Target, an SHSP domain-containing protein from Actinomycetota: MMADGFNPQEMIDRFRERAEAVKKRNLPAVGGEERRLFIEQAERDFMDFSIISDASATLENGILTLSIDLRPPDSQSGEQG

Starting design, an antibody Fv: VH: QVQLVQSGAEVKKPGSSVKVSCKASGGIFSNYIISWVRQAPGQGLEWMGWIEVYSDYTNYAQKFQGRVIITADESSNTAYMELNSLKSEDTAVYYCAKDYFDPDNIIQYLDGEGFDIWGQGTMVTVSS VL: DIVLTQTPLSLPVSLGDQASISCRSSQSLLNVFGDNLLHWYLQKPGQSPKLLIYKASNRFSGVPDRFSGSGSGTDFTLKISRVEAEDLGVYFCSQYDYDTPVTFGAGTKLELK

Computed backbone of the complex, before any changes:
Amino acid sequence: MMADGFNPQEMIDRFRERAEAVKKRNLPAVGGEERRLFIEQAERDFMDFSIISDASATLENGILTLSIDLRPPDSQSGEQG
Amino acid sequence: QVQLVQSGAEVKKPGSSVKVSCKASGGIFSNYIISWVRQAPGQGLEWMGWIEVYSDYTNYAQKFQGRVIITADESSNTAYMELNSLKSEDTAVYYCAKDYFDPDNIIQYLDGEGFDIWGQGTMVTVSS
Amino acid sequence: DIVLTQTPLSLPVSLGDQASISCRSSQSLLNVFGDNLLHWYLQKPGQSPKLLIYKASNRFSGVPDRFSGSGSGTDFTLKISRVEAEDLGVYFCSQYDYDTPVTFGAGTKLELK
């Protein structure tokens, strides 16, 4: 049911769209600490959505697996050396 | 065309205060962030603080905290910088400068384009 | 506060020379969105500073294409491909983010030999 018609790459692409949408949020008419916290929330959202948008996905037997490699690029490209 | 026009030169004694004005024309004043930057003779640029006209929020450089007051008056499209307890070391040209931001677009605020318009400068001389 | 170190402090040139000015930051100026929040200004003798380059590499409106900015993170460069008389003056790099103090480099004086 949930796996039927579900495309993991389309979900991942929507997270990329969400990341880009963070940049277009309206600033609330507040200042100081309250605005700083709003901006920090936007930065966190952008990072979280961007991380998910870089996932590798598999869907097998109704199990969705998302793999996200957070290693520095040097570590990823250098297998064991 | 946006312009920032500052009040004229001032000669002050140590221990007194100075209040410099910065009148904006053109654009939407409430969307401005107005910074005050000073330059002692033959020296570099030193940021003093800013005001976000939209919210009246101020942010001051640590060096000037407690001595500087930055305000804005939307009815006259004018920002002010008041520096108290003047010393000879405060002799400088004082500039106002604006940053652009769009309150309906967070990236414009987070991603400021630098100070695109500067006032002509106000010489403040502190001497006994 | 973020310290910006400019080199050289004085750059004598002949008209037509290429000029290169460095700005090094005490910490990365790259934000979460991928922009480098470093800006370049020119202050001509007797004038207010004017914006040349914003966010490391973007020329401000009306700035000739002989000016270019480059760099990322902590190391930034302003280049002038062919110096003209109107380019003489003091160049400043500057940085700020939404809640940090604005800081400037000490300046680089571009002057005739």
């Amino acid at each position: 049911m949930m796996a039927d018609g579900f495309n993991p790459q389309e979900m991942i692409d929507r997270f990329r769209e969400r990341a880009e949408a963070v940049k277009k949020r309206n600033l609330p008419a507040v200042g100081g600490e309250e605005r700083r916290l709003f901006i920090e929330q936007a930065e966190r959202d952008f990072m979280d959505f961007s991380i998910i948008s870089d996932a590798s996905a598999t869907l097998e037997n109704g199990i969705l697996t998302l793999s996200i490699d957070l290693r520095p690029p040097d570590s990823q490209s250098g297998e064991q050396g | 065309q946006v312009q920032l026009v500052q009040s004229g030169a001032e000669v002050k004694k140590p221990g007194s205060s100075v209040k410099v004005s910065c009148k904006a024309s053109g654009g939407i004043f409430s969307n401005y962030i107005i910074s005050w930057v000073r330059q002692a003779p033959g020296q570099g640029l030193e940021w003093m603080g800013w005001i976000e006209v939209y919210s009246d929020y101020t942010n001051y450089a640590q060096k000037f905290q407690g001595r500087v007051i930055i305000t804005a008056d939307e009815s006259s499209n004018t920002a002010y910088m008041e520096l108290n307890s003047l010393k000879s070391e405060d002799t400088a040209v004082y500039y106002c400068a604006k940053d652009y931001f769009d309150p309906d677009n967070i990236i414009q605020y987070l991603d400021g384009e630098g100070f695109d318009i500067w006032g002509q400068g106000t010489m403040v001389t502190v001497s006994s | 506060d973020i310290v910006l170190t400019q080199t050289p402090l004085s750059l004598p040139v002949s008209l037509g020379d290429q000029a290169s000015i460095s700005c090094r930051s005490s910490q990365s100026l790259l934000n979460v969105f991928g922009d480098n929040l470093l800006h370049w200004y020119l202050q001509k003798p007797g004038q207010s500073p004017k914006l040349l380059i914003y966010k490391a590499s973007n020329r401000f409106s009306g700035v000739p294409d002989r000016f270019s900015g480059s760099g990322s993170g902590t190391d930034f460069t302003l280049k002038i491909s062919r110096v003209e008389a109107e380019d003489l003056g003091v160049y400043f790099c500057s940085q700020y983010d939404y809640d940090t103090p604005v800081t400037f480099g000490a300046g680089t004086k571009l002057e005739l030999k």

Numbering runs sequentially along each chain shown. Every structure and outcome here is an in silico prediction from a model, and none is a measurement.

The starting design sits across a target loop, R25 to G32, and the helices on either side of it. CDR-H3 follows the start of that loop, with backbone hydrogen bonds from heavy I107 to target K23, heavy I106 to R25 and heavy P103 to L27. Heavy I106 also lies against target L27 and F38, while heavy Y109 and L110 cover target I39.

In CDR-H2, heavy E52 forms a salt bridge with target R35, and heavy Y54 and Y57 rest on target A29 and G31. Light V32 meets target E43, light F33 spans target K23, E43 and F46, and light Y98 reaches target I39.

## Candidate 1: heavy I106L and D111S

With heavy I106L and D111S, both in CDR-H3, the modelled interface improves. The isoleucine lies against target K23, R25, L27 and F38 and hydrogen-bonds to the R25 backbone. Leucine keeps that bond and the packing with R25 and F38, and adds a backbone bond to K23. Moving the branch away from the main chain may let the two backbones pair more closely.

Heavy 111 makes no lasting target contact as aspartate or serine, though removing a charge could matter indirectly. The credit cannot be divided, and both substitutions enter the working design.

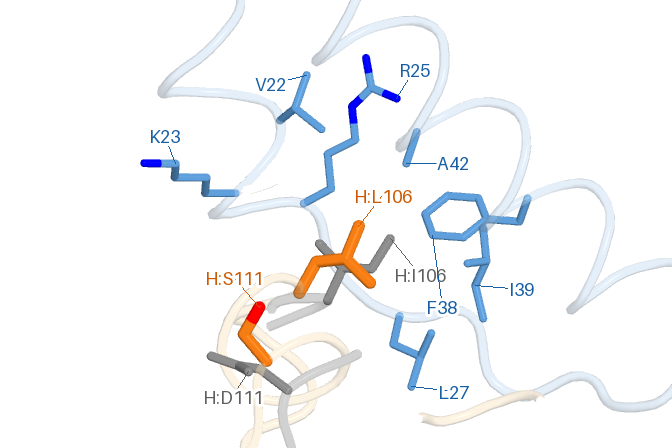
Heavy I106L and D111S near target K23, R25, L27 and F38, with old side chains in gray, new ones in orange and target residues in blue. Only one of the repeated predictions is pictured each time, with dashes for its possible hydrogen bonds; some don't hold up in repeat predictions, and the text doesn't count them.

## Candidate 2: light Y98V

Light Y98V, in CDR-L3, leaves predicted binding about the same. The tyrosine lies against target R35 and I39, and the shorter valine reaches neither consistently. The ring's contacts therefore seem to contribute little on balance. The working design is unchanged.

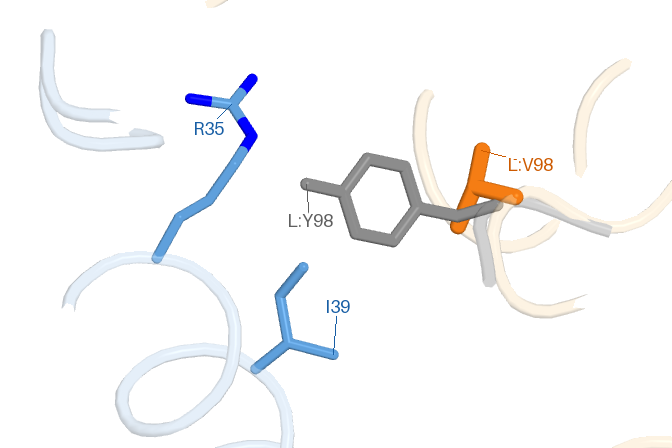
Light Y98V beside target R35 and I39.

## Candidate 3: light F33V

Light F33V, in CDR-L1, is predicted to weaken binding sharply. The phenylalanine rests against target K23 and F46, offering a broad nonpolar face to both the lysine's hydrocarbon stem and an aromatic ring. With valine, the model cannot place the antibody reliably, so there are no new contacts to interpret. Valine is probably too small to span these residues, and light F33 stays.

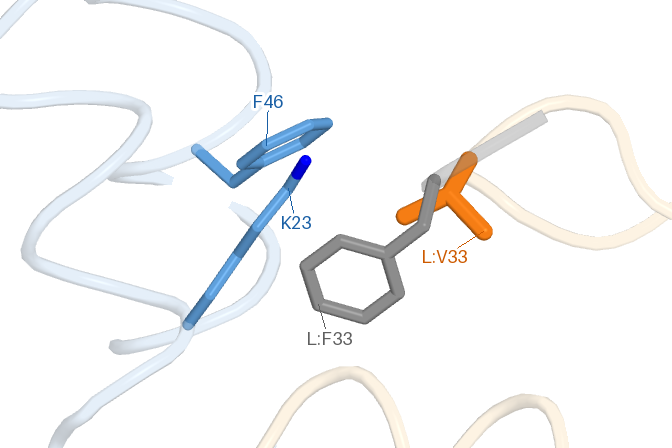
Light F33V with target K23 and F46.

## Candidate 4: light V32A and Y98S

The pairing of light V32A and Y98S is computed to be unfavorable. In CDR-L1, valine touches target E43 and M47, whereas alanine retains only E43. Serine at light 98 gives up target I39 and just grazes R35.

Since losing the tyrosine's contacts cost little in candidate 2, the missing nonpolar contact with M47 is the likelier cause. Serine is not tested alone, however, so it may contribute. Neither substitution is kept.

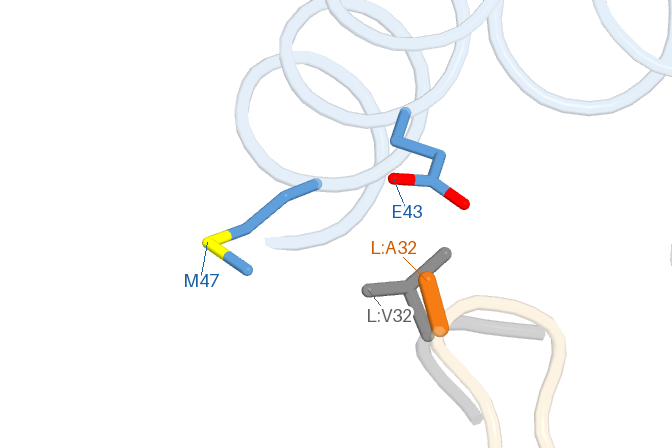
Light V32A next to target E43 and M47.

## Candidate 5: heavy D104I

The modelled interface deteriorates with heavy D104I. This CDR-H3 aspartate only brushes target K24, R25 and N26, while isoleucine settles against N26, so the contacts alone do not explain the loss. An acid may suit the nearby lysine and arginine better than a hydrocarbon does, or it may help shape the turn after heavy P103. The aspartate remains.

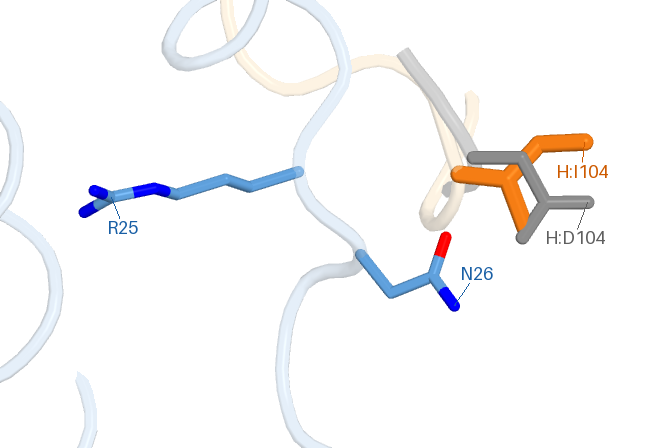
Heavy D104I near target R25 and N26.

## Candidate 6: heavy E52D and Y57N

Together, heavy E52D and Y57N in CDR-H2 are predicted to weaken binding. Aspartate keeps the negative charge but is one methylene shorter, and the salt bridge to target R35 disappears. At heavy 57, the tyrosine's faint contact with target G31 and G32 gives way to a hydrogen bond from asparagine to the V30 backbone.

Elsewhere, heavy L106 gains contact with target L27, and light F33 with target E43. The broken salt bridge plausibly outweighs these gains, though the pair cannot establish that. Both substitutions are dropped.

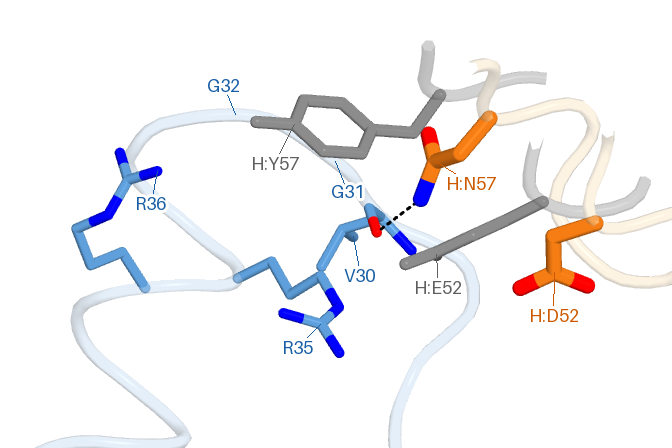
Heavy Y57N and E52D with target V30, G31, G32 and R35.

## Candidate 7: heavy I107Y

Heavy I107Y, in CDR-H3, is predicted to strengthen binding. Both side chains lie against target K23, and the backbone hydrogen bond to that residue persists. Nearby, heavy Y109 picks up contact with target I39.

An aromatic ring may cover the long lysine side chain better than isoleucine does, or it may shift the loop into a better fit. The contacts do not distinguish these explanations. Heavy Y107 joins the working design.

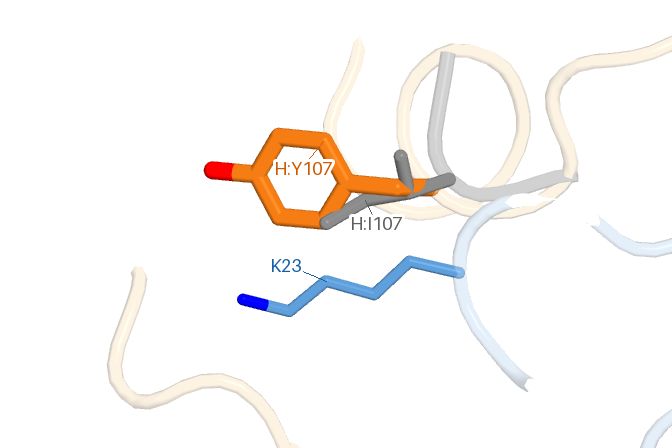
Heavy I107Y against target K23.

## Candidate 8: heavy L106Q and L110N

Combining heavy L106Q and L110N is computed to be strongly unfavorable. In the working design, heavy L106 bonds to the target backbone at K23 and R25 and nestles against R25 and F38, while heavy L110 covers target I39. With both CDR-H3 leucines replaced by amides, no dependable binding arrangement emerges.

Polar groups are probably costly to bury against F38 and I39, although either substitution could account for most of the loss. Both leucines stay.

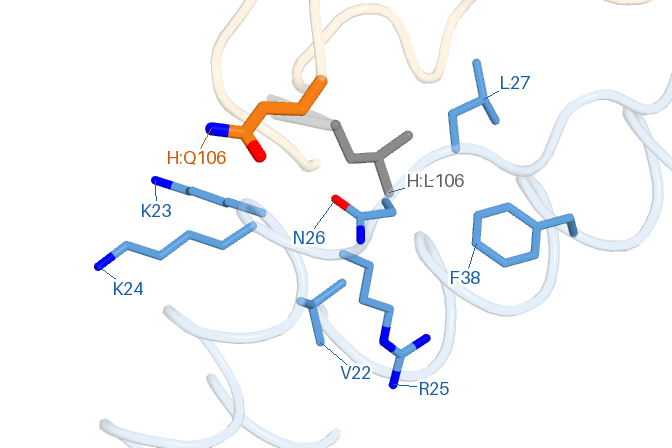
Heavy L106Q among target K23, R25, L27 and F38.

## Candidate 9: heavy L110Y

With heavy L110Y, the modelled interface deteriorates severely. Tyrosine preserves the leucine's contact with target I39 and extends to E43, where it adds packing and a hydrogen bond. But heavy L106 loses its backbone bond to target K23 and its contact with F38.

The larger ring appears to displace CDR-H3, so a local gain comes at the expense of more important interactions along the loop. The working design keeps heavy L110.

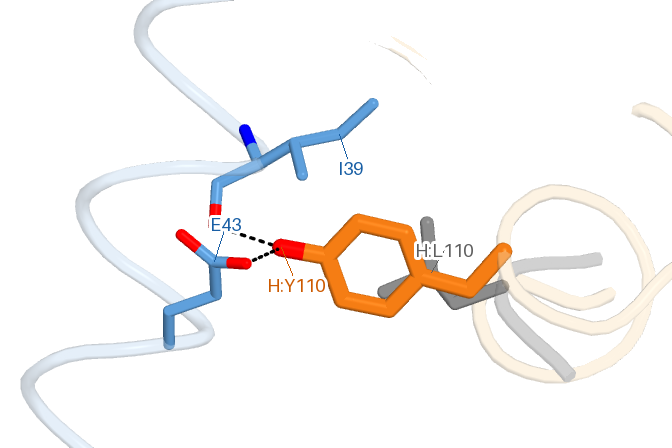
Heavy L110Y with target I39 and E43.

## Candidate 10: heavy Y107E and light F60A

Predicted binding weakens when heavy Y107E is combined with light F60A. Glutamate keeps the backbone bond and packing with target K23 but forms no salt bridge to it. Light 60, in CDR-L2, has no persistent target contact before or after. Heavy Y109 loses target I39, and heavy Y57 gains target R35.

Removal of the ring that helped in candidate 7 is a reasonable explanation, but light F60 might also support the binding loops indirectly. Neither change is carried forward.

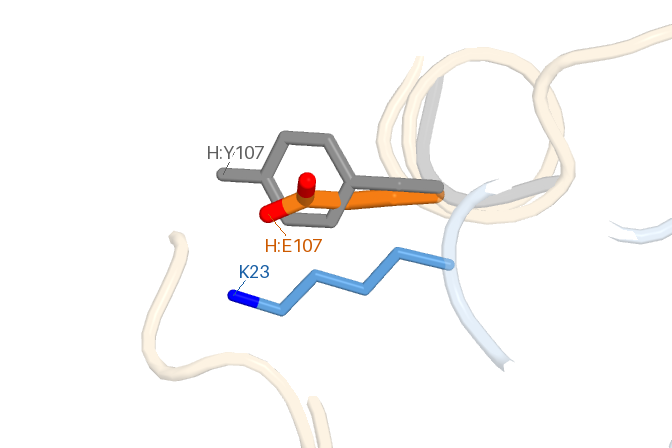
Heavy Y107E beside target K23.

## Candidate 11: heavy Y54F

Heavy Y54F is computed to be essentially neutral. This CDR-H2 position rests on target A29 with either ring, which suggests that the hydroxyl adds little here. The working design retains the tyrosine.

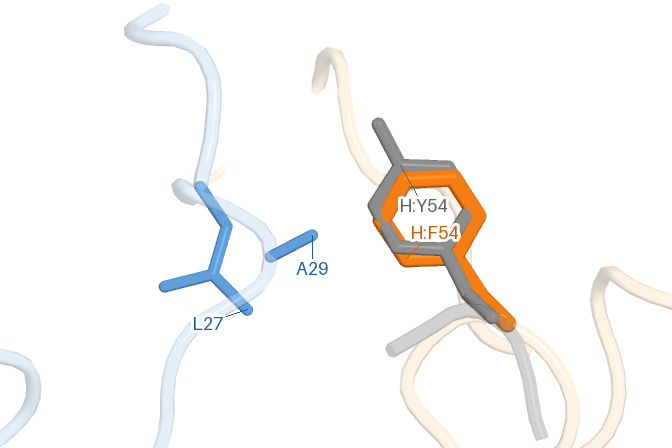
Heavy Y54F near target L27 and A29.

## Candidate 12: heavy Y57M

The modelled interface holds about level with heavy Y57M. Tyrosine lies over target G31 and G32, and methionine over G31 alone. Glycines offer only backbone to lean on, and a flexible nonpolar chain seems to serve about as well as a ring. The substitution is not adopted from this candidate.

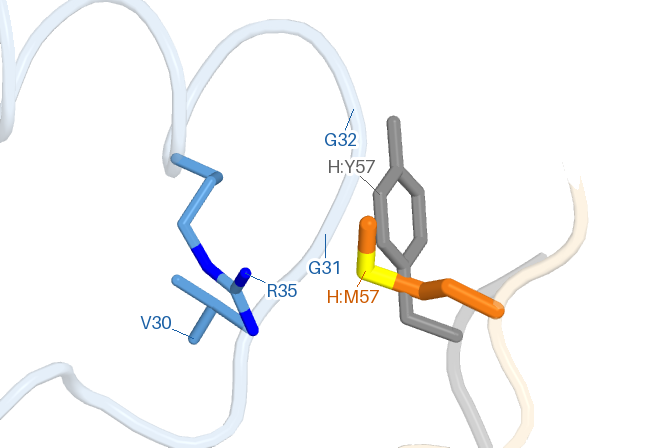
Heavy Y57M with target V30, G31, G32 and R35.

## Candidate 13: heavy Y57M and light Y98K

Heavy Y57M paired with light Y98K is predicted to strengthen binding. Methionine trades the tyrosine's contact with target G32 for one with R35, while keeping G31. Lysine at light 98 gives up target I39 and finds no regular partner, and heavy Y109 also loses I39.

Heavy Y57M alone was neutral on the same working design, so the gain appears to need the lysine, by itself or in combination. Removing the light-chain ring may let target R35 settle against the methionine, but the lysine's own contacts offer no explanation. Both substitutions enter the working design.

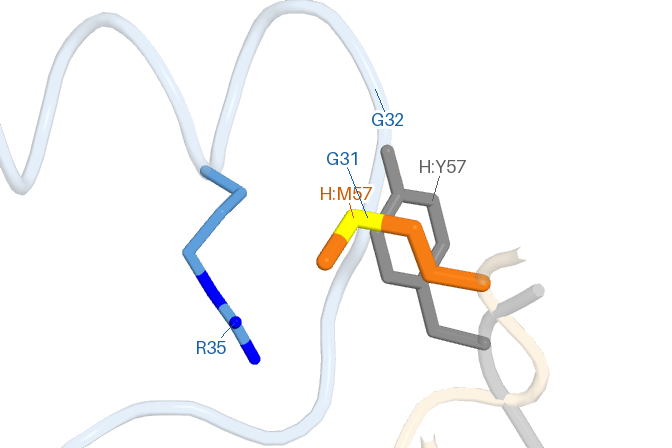
Heavy Y57M alongside target G31, G32 and R35.

## Candidate 14: heavy N105H

Heavy N105H, in CDR-H3, is computed to be unfavorable. Asparagine and histidine both only skim target K23 and R25, but with histidine the more distant heavy M57 loses its contact with target R35. The cause is unclear from the local contacts. Asparagine may better support the loop shape leading into heavy L106, and it stays.

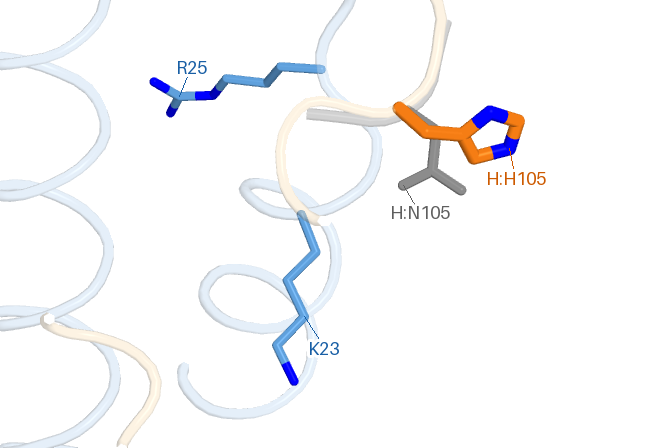
Heavy N105H near target K23 and R25.

## Candidate 15: heavy Y107D and light F33L

Heavy Y107D with light F33L makes the modelled interface deteriorate markedly. Aspartate keeps the backbone bond and packing with target K23 and adds a salt bridge to K24. Leucine still touches target K23 and F46. Heavy Y109 regains target I39, while heavy M57 loses target G31.

These modest contact changes do not account for so large a loss. Both substitutions remove an aromatic ring from beside K23, which may reduce coverage in a way the new salt bridge cannot offset. Their separate effects are unknown, and neither is kept.

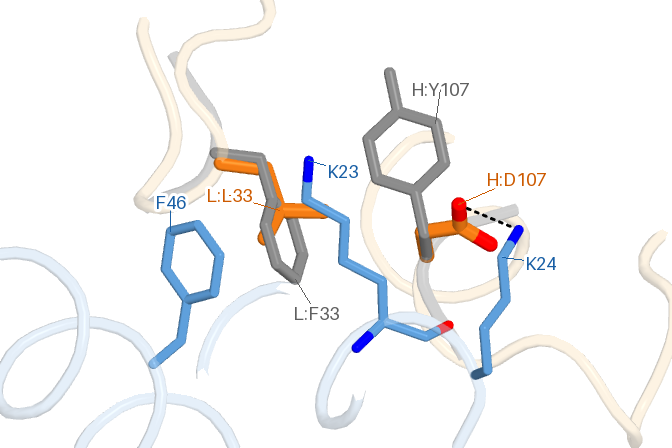
Light F33L and heavy Y107D around target K23, K24 and F46.

## Candidate 16: heavy E52S

Heavy E52S is predicted to weaken binding greatly. The glutamate's salt bridge with target R35 is lost, and the short, neutral serine makes no lasting target contact. This isolated change supports the reading of candidate 6, that the position needs both negative charge and enough length to reach the arginine. Heavy E52 remains.

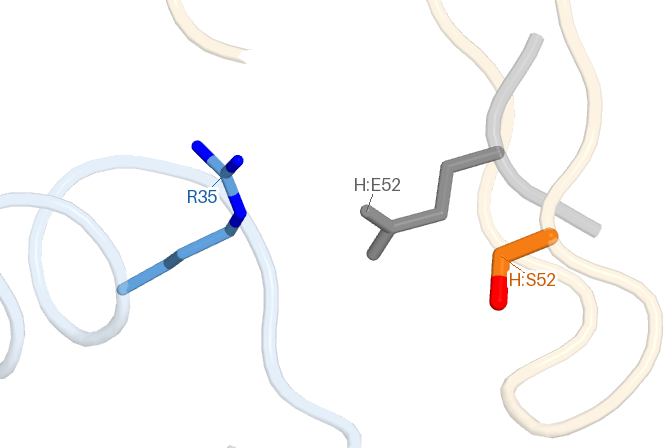
Heavy E52S with target R35.

## The final design

The best design overall is candidate 13, which carries heavy Y57M, I106L, I107Y and D111S with light Y98K. Its predicted binding is much stronger than that of the starting design, and its interface is modelled with confidence.

Final sequences: VH: QVQLVQSGAEVKKPGSSVKVSCKASGGIFSNYIISWVRQAPGQGLEWMGWIEVYSDMTNYAQKFQGRVIITADESSNTAYMELNSLKSEDTAVYYCAKDYFDPDNLYQYLSGEGFDIWGQGTMVTVSS VL: DIVLTQTPLSLPVSLGDQASISCRSSQSLLNVFGDNLLHWYLQKPGQSPKLLIYKASNRFSGVPDRFSGSGSGTDFTLKISRVEAEDLGVYFCSQYDKDTPVTFGAGTKLELK

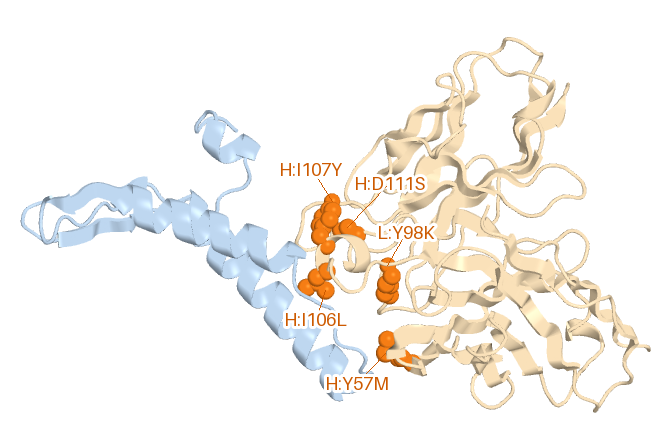
The whole final complex, with the target in pale blue, the binder in pale orange and side chains that differ from the start as orange spheres.

## What this target wants

The predictions favor a CDR-H3 whose backbone pairs with target K23, R25 and L27 through heavy 107, 106 and 103. They favor tyrosine at heavy 107 against K23, and leucines at heavy 106 and 110 against target F38 and I39. Heavy D104 and N105 are preferred to the replacements tried, despite their faint contacts.

On either side of that loop, the model favors glutamate at heavy 52 for target R35 and phenylalanine at light 33 for target K23 and F46, probably helped by light V32 against M47. There is more freedom at heavy 54, where either ring tried serves, and at heavy 57 and light 98, where methionine and lysine together do best.

The predictions argue against shortening heavy E52, shrinking light F33, putting a bulky ring at heavy 110 or making both CDR-H3 leucines polar. Acids at heavy 107 also fare poorly, though they are tested only in pairs. A new hydrogen bond or salt bridge is no assurance of better predicted binding when it comes with the loss of an established contact.